# Interface notes: a minibinder for a GntR-type HTH protein

The binder covered a largely helical surface of an HTH gntR-type domain-containing protein from Alkalihalobacillus. A hydrophobic patch lay beside a stretch of charged side chains, which continued onto a pair of strands and their connecting loop.

Target sequence: MSNQSKRFIDVIKQLNHFIMEERLTNGDKLPSERELSERLGVARSSVREALRALELLDLIETRRGEGTFFNATGSHRLVDIILMYMLKDDTAKKDLKETRRIIELDAIRLGLKNISSNLIKKLEEIYSTQINASFDKQFELDYEFHKTLVEASNNKLLINIWVSLVDFHKATIDTQKLVADPKKKLEDHRKILYLLKEQNKKEALLLIEQHLESNHF

Starting binder, 66 residues in three helices: MTEKERKELIKEVEKMADELEEKKGYSFDAEFFKKEIEENKNNSTYLLIIRYLLRKILREYEERNQ

Co-folded model of the target and the binder:
């Protein structure tokens, strides 16, 4: 048991060293399990175990008939895996909702300095679509409105965490059974847009905070 | 979720895990999800989460490999 854990950690360290020495970047092909076993001086089963963990975390990707490739952009998979195990127990859903609201408000606060005419145009297009959309599309359009605000933060980690929280919550609910008055949500979105267009960022943030708390979703 | 709906969900996620294995060849992702599905057939919430992740993984694979 302890020897296997030492082998796993040692293989990860040797793989990191290999990646740094070879200056591998996103999309570069890794050597085969056999080659890695030979180069690193460790058993193939130990290399396979390490590669399995890296693949689950999306740090590498196997492609049929082509090999295994380094993926520098896969760090948000860790959040997905953590949430998957936490949400195996339904009692974590309340914490998910609370955490989503906290993350979203702070991401939007960070993004207020990045509010541009292009961002406002995008929000207006989403809102205009919401006005005319059928009930079954309101949930997805509301999501896109909030995502656009969160993306203004330019904080990749916050955005990825937010996406995971919302998508997991979305995956476990029946949106057809959510009884929500879309008129209230649309009115809030209209007011938020007005305040952003007036450069009244402080009042926009206050309204967004109230909007997030009153919707329970 | 009804028992019928849960059984349909199980078949759906099993098919998605098979599709992942077919696209990647033998892969730890497919093996991992197949095991989680088999061990958790009575947990509807977890199966819905598995479906979401499999859809995401399959979509990302297609986007990277066009």
């Amino acid at each position: 048991m302890s020897n296997q854990s030492k082998r796993f950690i040692d293989v990860i360290k040797q793989l990191n060293h290999f990646i740094m020495e070879e200056r591998l970047t996103n999309g570069d092909k890794l050597p085969s399990e056999r080659e890695l076993s030979e180069r690193l001086g460790v058993a193939r089963s130990s290399v396979r175990e390490a590669l399995r963990a890296l693949e689950l975390l999306d740090l590498i990707e196997t492609r049929r008939g082509e090999g295994t490739f380094f993926n520098a952009t896969g760090s948000h998979r860790l959040v997905d895996i953590i949430l998957m195990y936490m949400l195996k127990d339904d009692t974590a859903k309340k914490d998910l909702k609370e955490t989503r609201r906290i993350i979203e408000l702070d991401a939007i606060r960070l993004g207020l300095k990045n509010i541009s005419s292009n961002l406002i145009k995008k929000l207006e297009e989403i809102y205009s679509t919401q006005i005319n959309a059928s009930f079954d599309k309101q949930f997805e359009l509301d999501y896109e409105f909030h995502k656009t605000l969160v993306e203004a933060s330019n904080n990749k980690l916050l955005i990825n965490i937010w996406v995971s929280l919302v998508d997991f919550h979305k995956a476990t609910i029946d949106t057809q059974k959510l009884v929500a008055d879309p008129k209230k949500k649309l009115e809030d979105h209209r007011k938020i847009l007005y305040l952003l267009k007036e450069q009244n960022k402080k009042e926009a943030l206050l309204l967004i905070e109230q909007h997030l708390e009153s919707n329970h979703f | 979720m009804t028992e019928k709906e849960r059984k349909e969900l199980i078949k759906e996620v099993e098919k998605m895990a098979d599709e992942l294995e077919e696209k990647k060849g033998y892969s730890f992702d497919a093996e991992f999800f197949k095991k989680e599905i088999e061990e958790n057939k009575n947990n509807s919430t977890y199966l819905l989460i598995i479906r979401y992740l499999l859809r995401k993984i399959l979509r990302e694979y297609e986007e990277r490999n066009q």

Every structure and every effect on binding described here came from computation, with no experiment behind it. Each mutant carried substitutions in the binder and was compared with the incumbent, the best design up to that point.

## The charged edge and the helix 3 face

The model said D29Q left the interface about as strong. In helix 2, the aspartate had sat near a like charge, target E55, and glutamine rested against that residue instead. Binder K24 lost its salt bridge to E55, possibly offsetting the relief. The starting design stayed.

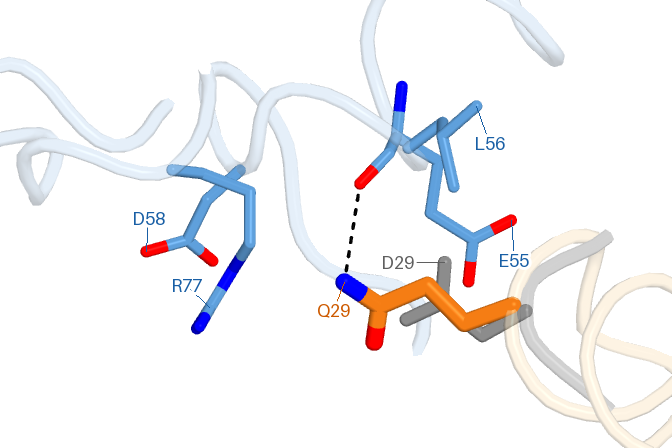
D29Q near target E55, L56, D58 and R77, with the old side chain gray, the new one orange and target residues blue. Only one of the repeated predictions is pictured each time, with dashes for its possible hydrogen bonds; the text follows the consensus of the predictions, so the two can differ.

For I10V, the computed verdict was inconsequential. Neither side chain at this helix 1 position made lasting contact with the target, and the substitution was dropped.

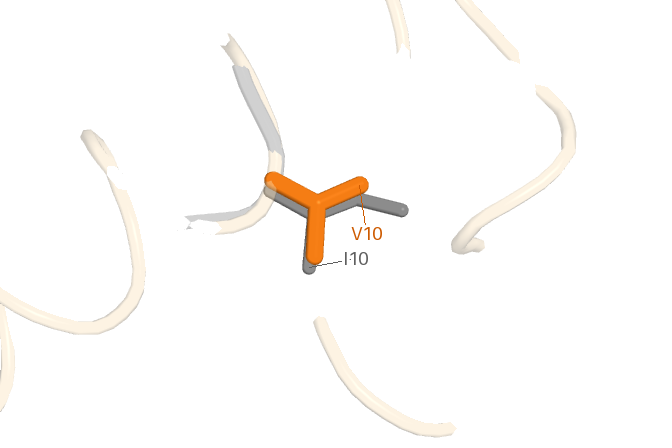
I10V, with no target residue near enough to be drawn.

With K23R, K24I, L53I and E60D together, predicted engagement fell below the incumbent's. The binder's first loop lost a backbone hydrogen bond to target R64 and its salt bridge to target E55. In helix 3, I53 kept leucine's partners, but the shorter D60 no longer reached target R77. The lost polar contacts were a plausible cause, though no substitution was isolated.

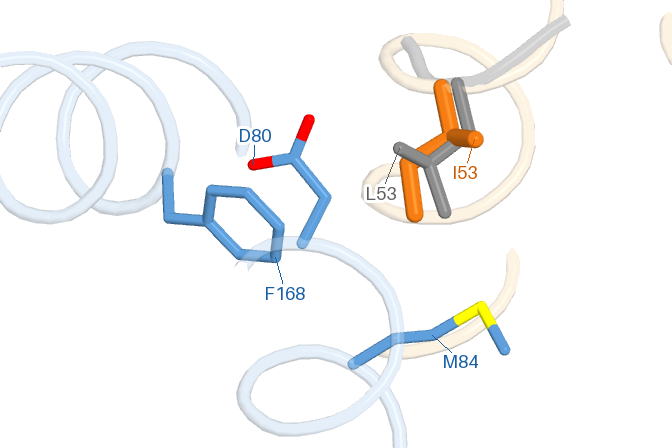
L53I beside target D80, M84 and F168.

Looking at Y52L, the prediction was neutral. Leucine at this helix 3 position still lay against target D167, F168 and A171, so tyrosine's hydrogen bond to D167 appeared dispensable. The incumbent was unchanged.

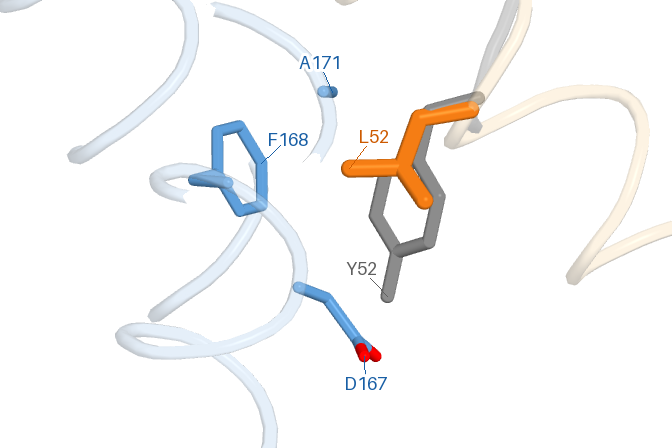
Y52L beside target D167, F168 and A171.

## Helix 2 and the loop before it

The E31K mutant seemed, in the model, to bind about as strongly as the incumbent and was not kept. A salt bridge with target R52 became a pairing of like charges. That tolerance suggested the bridge contributed little, as is common for exposed ion pairs.

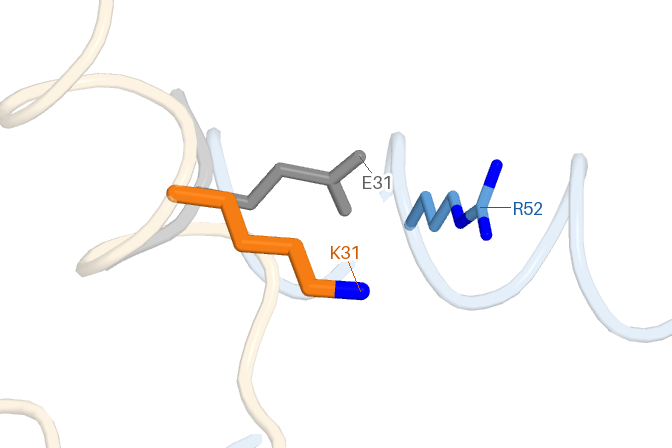
E31K beside target R52.

The model said G25Q made no real difference. Glycine had grazed target R64, and glutamine only brushed the loop around it. Binder Y26 traded its hydrogen bond to target R52 for contact with target E33 and T62, apparently an even exchange. Glycine stayed.

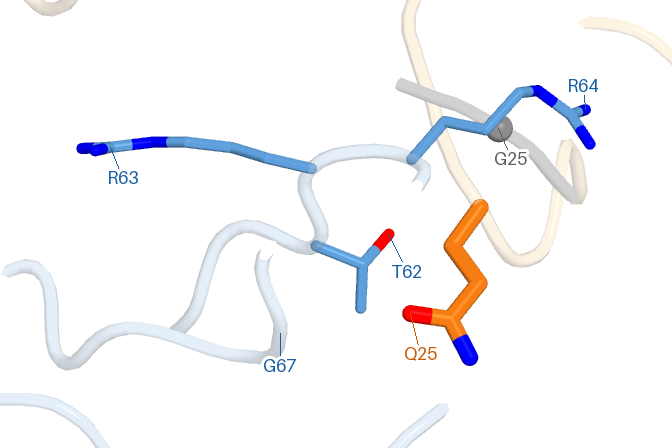
G25Q near target T62, R63, R64 and G67.

F28M was also judged inconsequential for predicted binding. Phenylalanine had leaned on target R52 and L56; methionine kept R52 and met target E55, with a backbone hydrogen bond. The ring therefore seemed replaceable, but the incumbent retained it.

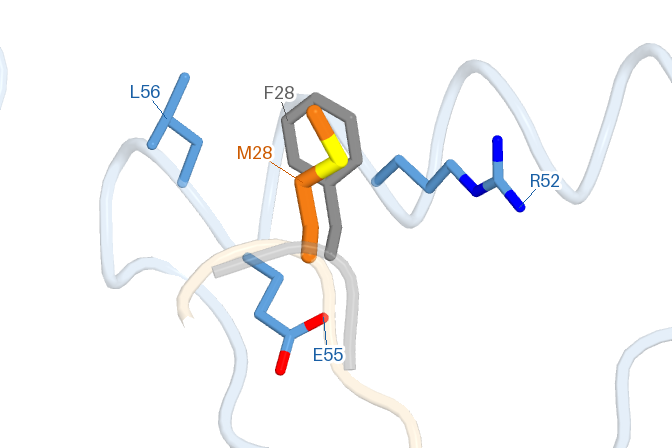
F28M beside target R52, E55 and L56.

E36R reduced predicted engagement. Glutamate had lain at the fringe of target Y85 and K88, and arginine gained a hydrogen bond to Y85, yet did worse. Placing a positive charge near K88 may have cost more than that bond returned.

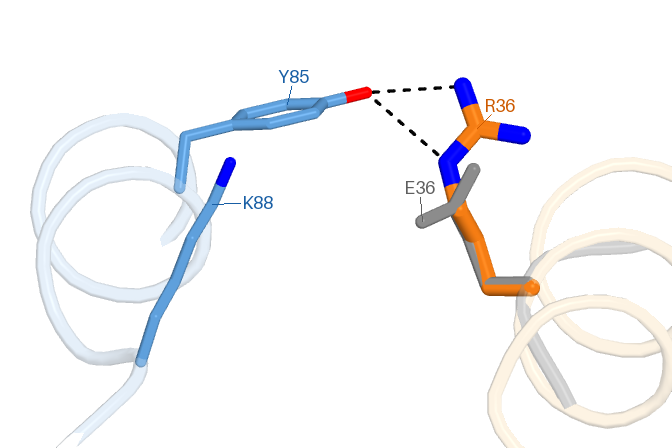
E36R beside target Y85 and K88.

For E31M with E36D, the predicted verdict was unfavorable. Methionine gave up the bridge to target R52, aspartate only skimmed target K88, and binder K24 lost its bridge to target E55. Because E31K had been tolerated despite losing both bridges, suspicion fell on position 36, where glutamate's length might matter as well as its charge.

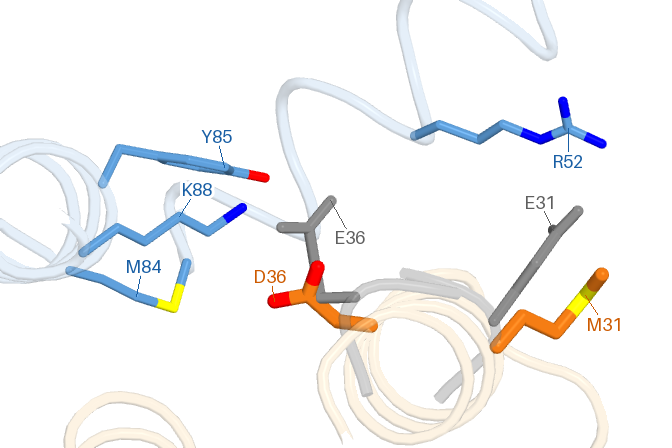
E36D and E31M near target R52, M84, Y85 and K88.

## The ends and middle of helix 3

The mutant combining E21S, N43I, E60K and R64L was predicted to bind far less strongly than the incumbent. The model could not place it reliably, so its contacts were unknown. Previously, binder N43 had hydrogen-bonded to the backbone of target K88, binder E60 had paired with target R77, and binder R64 with target D58 and E61. The replacements could not reproduce these side-chain interactions, which may have left the binder poorly anchored.

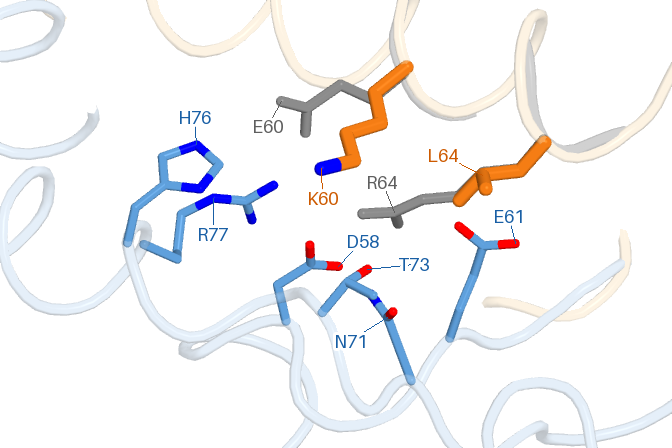
E60K and R64L laid onto the earlier design's pose, near target D58, E61, H76 and R77.

The model said Y46P, L48Y, I49E and L53M together weakened the interface. Proline lost tyrosine's contact with target M84 and K88, while Y48 remained peripheral. E49 let go of target M84 and L87, and M53 shifted from target M84 and F168 toward R77. A proline in a helix and a charge against a hydrophobic patch were both likely liabilities, but could not be separated.

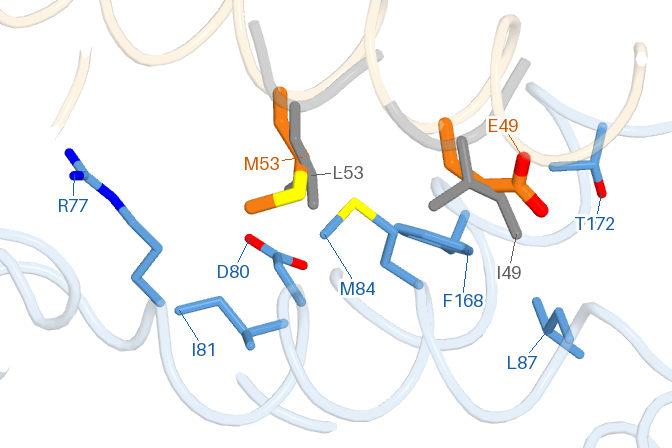
I49E and L53M near target R77, D80, M84, L87 and F168.

## The target's E55 and its neighbors

For S27T, D29Q, F33Y and N65H combined, the computed verdict was beneficial, and this mutant became the incumbent. T27 gained a hydrogen bond to target R64. Q29 replaced the repulsive aspartate, settling against target L56 and hydrogen-bonding to target R77 and the backbone of E55. Y33 remained marginal to target M84, and H65 kept the bond to target E61 but lost target R63. Since D29Q alone had been neutral, the gain presumably needed at least one of its companions.

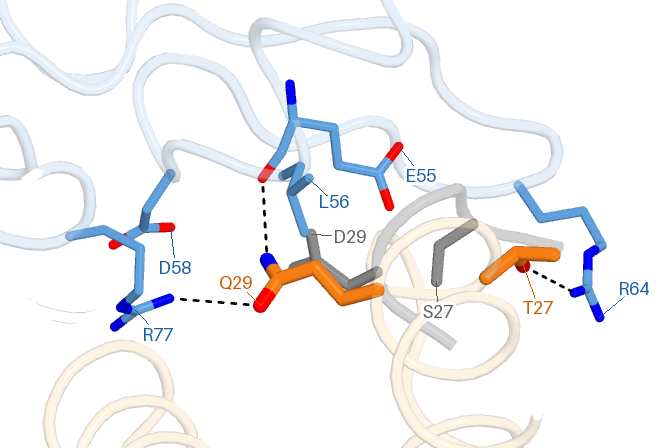
D29Q and S27T near target E55, L56, D58, R64 and R77.

## The hydrophobic patch and its rim

With I49A, predicted engagement improved greatly, making a new incumbent. Alanine gave up target T172 but still touched M84, L87 and F168. Binder Y33, T45 and L48 gained packing against target M84, L87 and T172, respectively. Isoleucine had probably been too bulky, holding the helix off the surface.

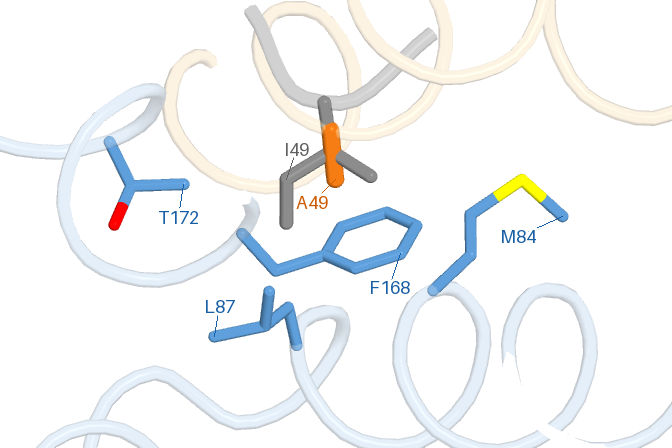
I49A beside target M84, L87, F168 and T172.

Looking at A49V, the prediction was unfavorable, and alanine stayed. Valine reached the same target residues, but binder T45 lost its packing on target L87 and K93, and binder I50 lost target M84. Even this smaller branched side chain seemed to act as a wedge.

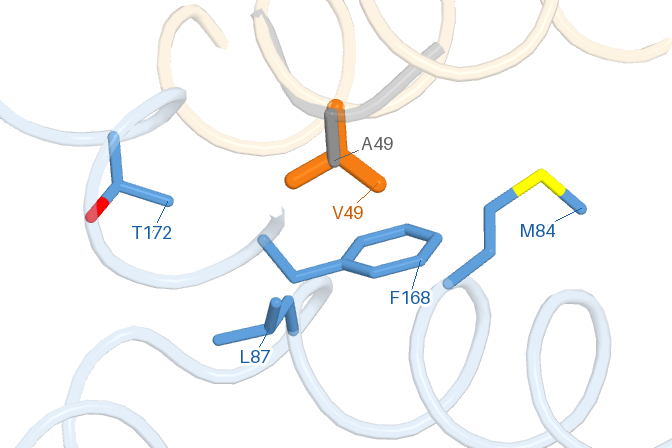
A49V beside target M84, L87, F168 and T172.

The T27M mutant appeared to bind about as well as the incumbent in the model. In this complex, threonine only grazed target E55 and R64, and methionine only E55, suggesting that little depended on this side chain. Threonine was retained.

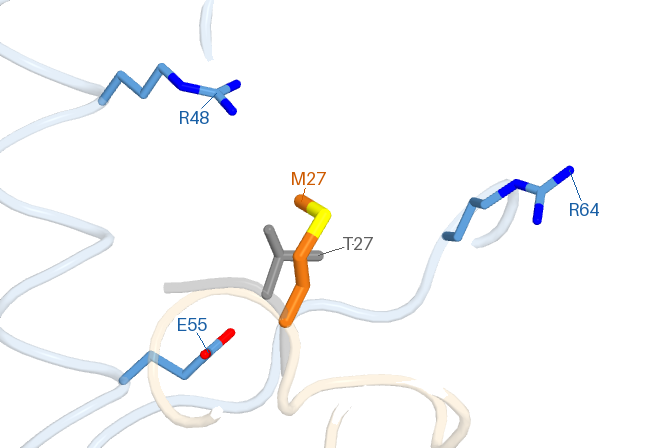
T27M near target R48, E55 and R64.

The model said F32I with Y52V strengthened the interface, and both were carried forward. In helix 2, I32 kept target L56 but withdrew from M84 and Y85. V52 lost target A171 and the hydrogen bond to D167, while still packing against D167 and F168. Binder K56 gained a salt bridge to target D167. Removing the rings may have eased the fit, though neither substitution was tested alone.

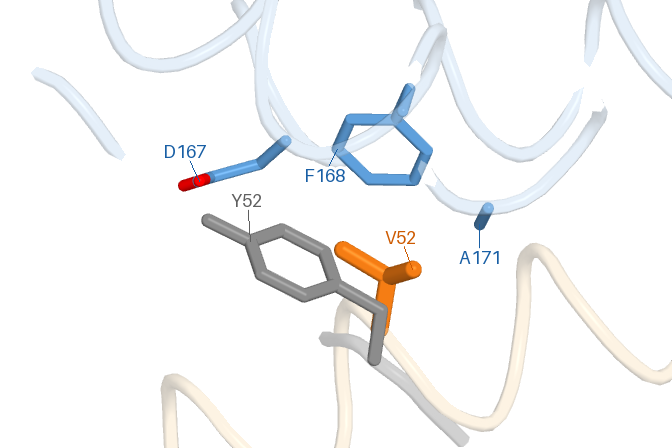
Y52V beside target D167, F168 and A171.

For G25Y with T45Y, the computed verdict was severely detrimental. T45 had fitted against target L87 and K93 and hydrogen-bonded to D90; tyrosine lost these and lay on target T172. In the loop, Y25 moved onto target E61, and binder Y26 lost its hydrogen bond there. Either large ring could have disturbed the fit.

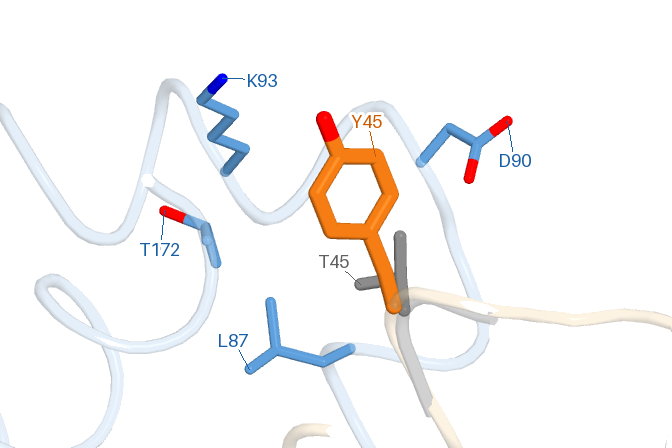
T45Y near target L87, D90, K93 and T172.

## The acidic site at the target's D58 and E61

I50V with R64L reduced predicted engagement relative to the incumbent. Valine still met target M84, but leucine could not form arginine's salt bridges to target D58 and E61. Binder Y26 also lost target E61, and binder Y33 lost target M84. The missing bridges were the likelier cause, though the pair was not separated.

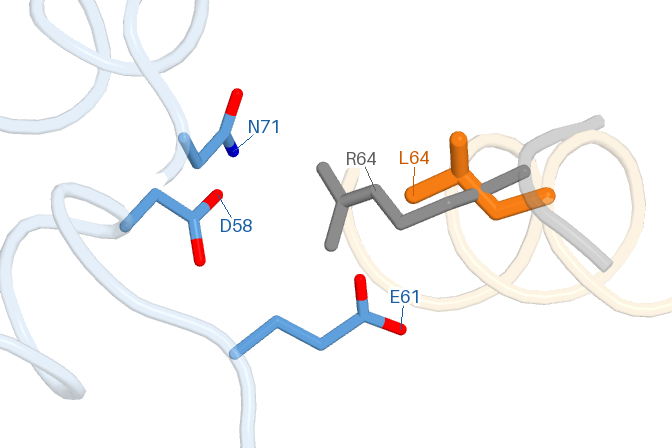
R64L near target D58, E61 and N71.

## What this target wants from a binder

The best design carried S27T, D29Q, F32I, F33Y, I49A, Y52V and N65H. It was predicted to bind far better than the start, with a confidently modelled interface.

Final sequence: MTEKERKELIKEVEKMADELEEKKGYTFQAEIYKKEIEENKNNSTYLLAIRVLLRKILREYEERHQ

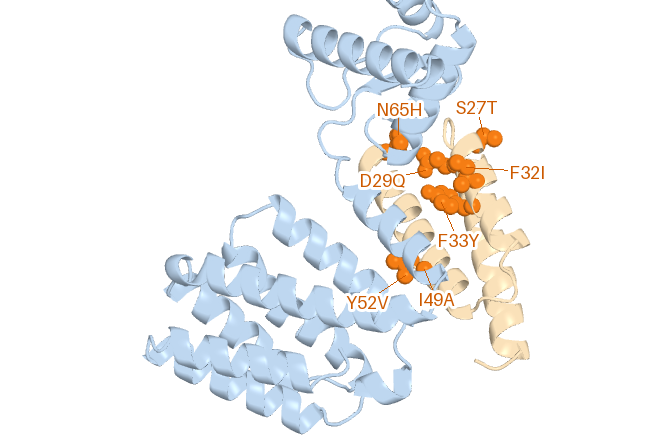
The final complex, with the target pale blue, the binder pale orange and side chains that differ from the start as orange spheres.

The predictions favored a close fit of helix 3 against target M84, L87 and F168. The clearest preference was for alanine at binder position 49, surrounded by Y46, I50 and L53, with a small polar T45 near target D90. Aliphatic side chains served at binder positions 32 and 52.

Around that core, the favored design matched the target's charges: binder E36 with target K88, binder K56 with target D80 and D167, binder E60 with target R77, and binder R64 with target D58 and E61. A neutral Q29 sat beside target E55. Binder positions 10, 27, 28 and 31 tolerated the single substitutions tried.

The predictions argued against branched side chains at binder position 49 and arginine at 36. Less certainly, since these came only in combinations, they disfavored proline at 46, a charge at 49, tyrosine at 25 or 45, shortening the acids at 36 and 60, and removing the charge pairs made by 60 and 64.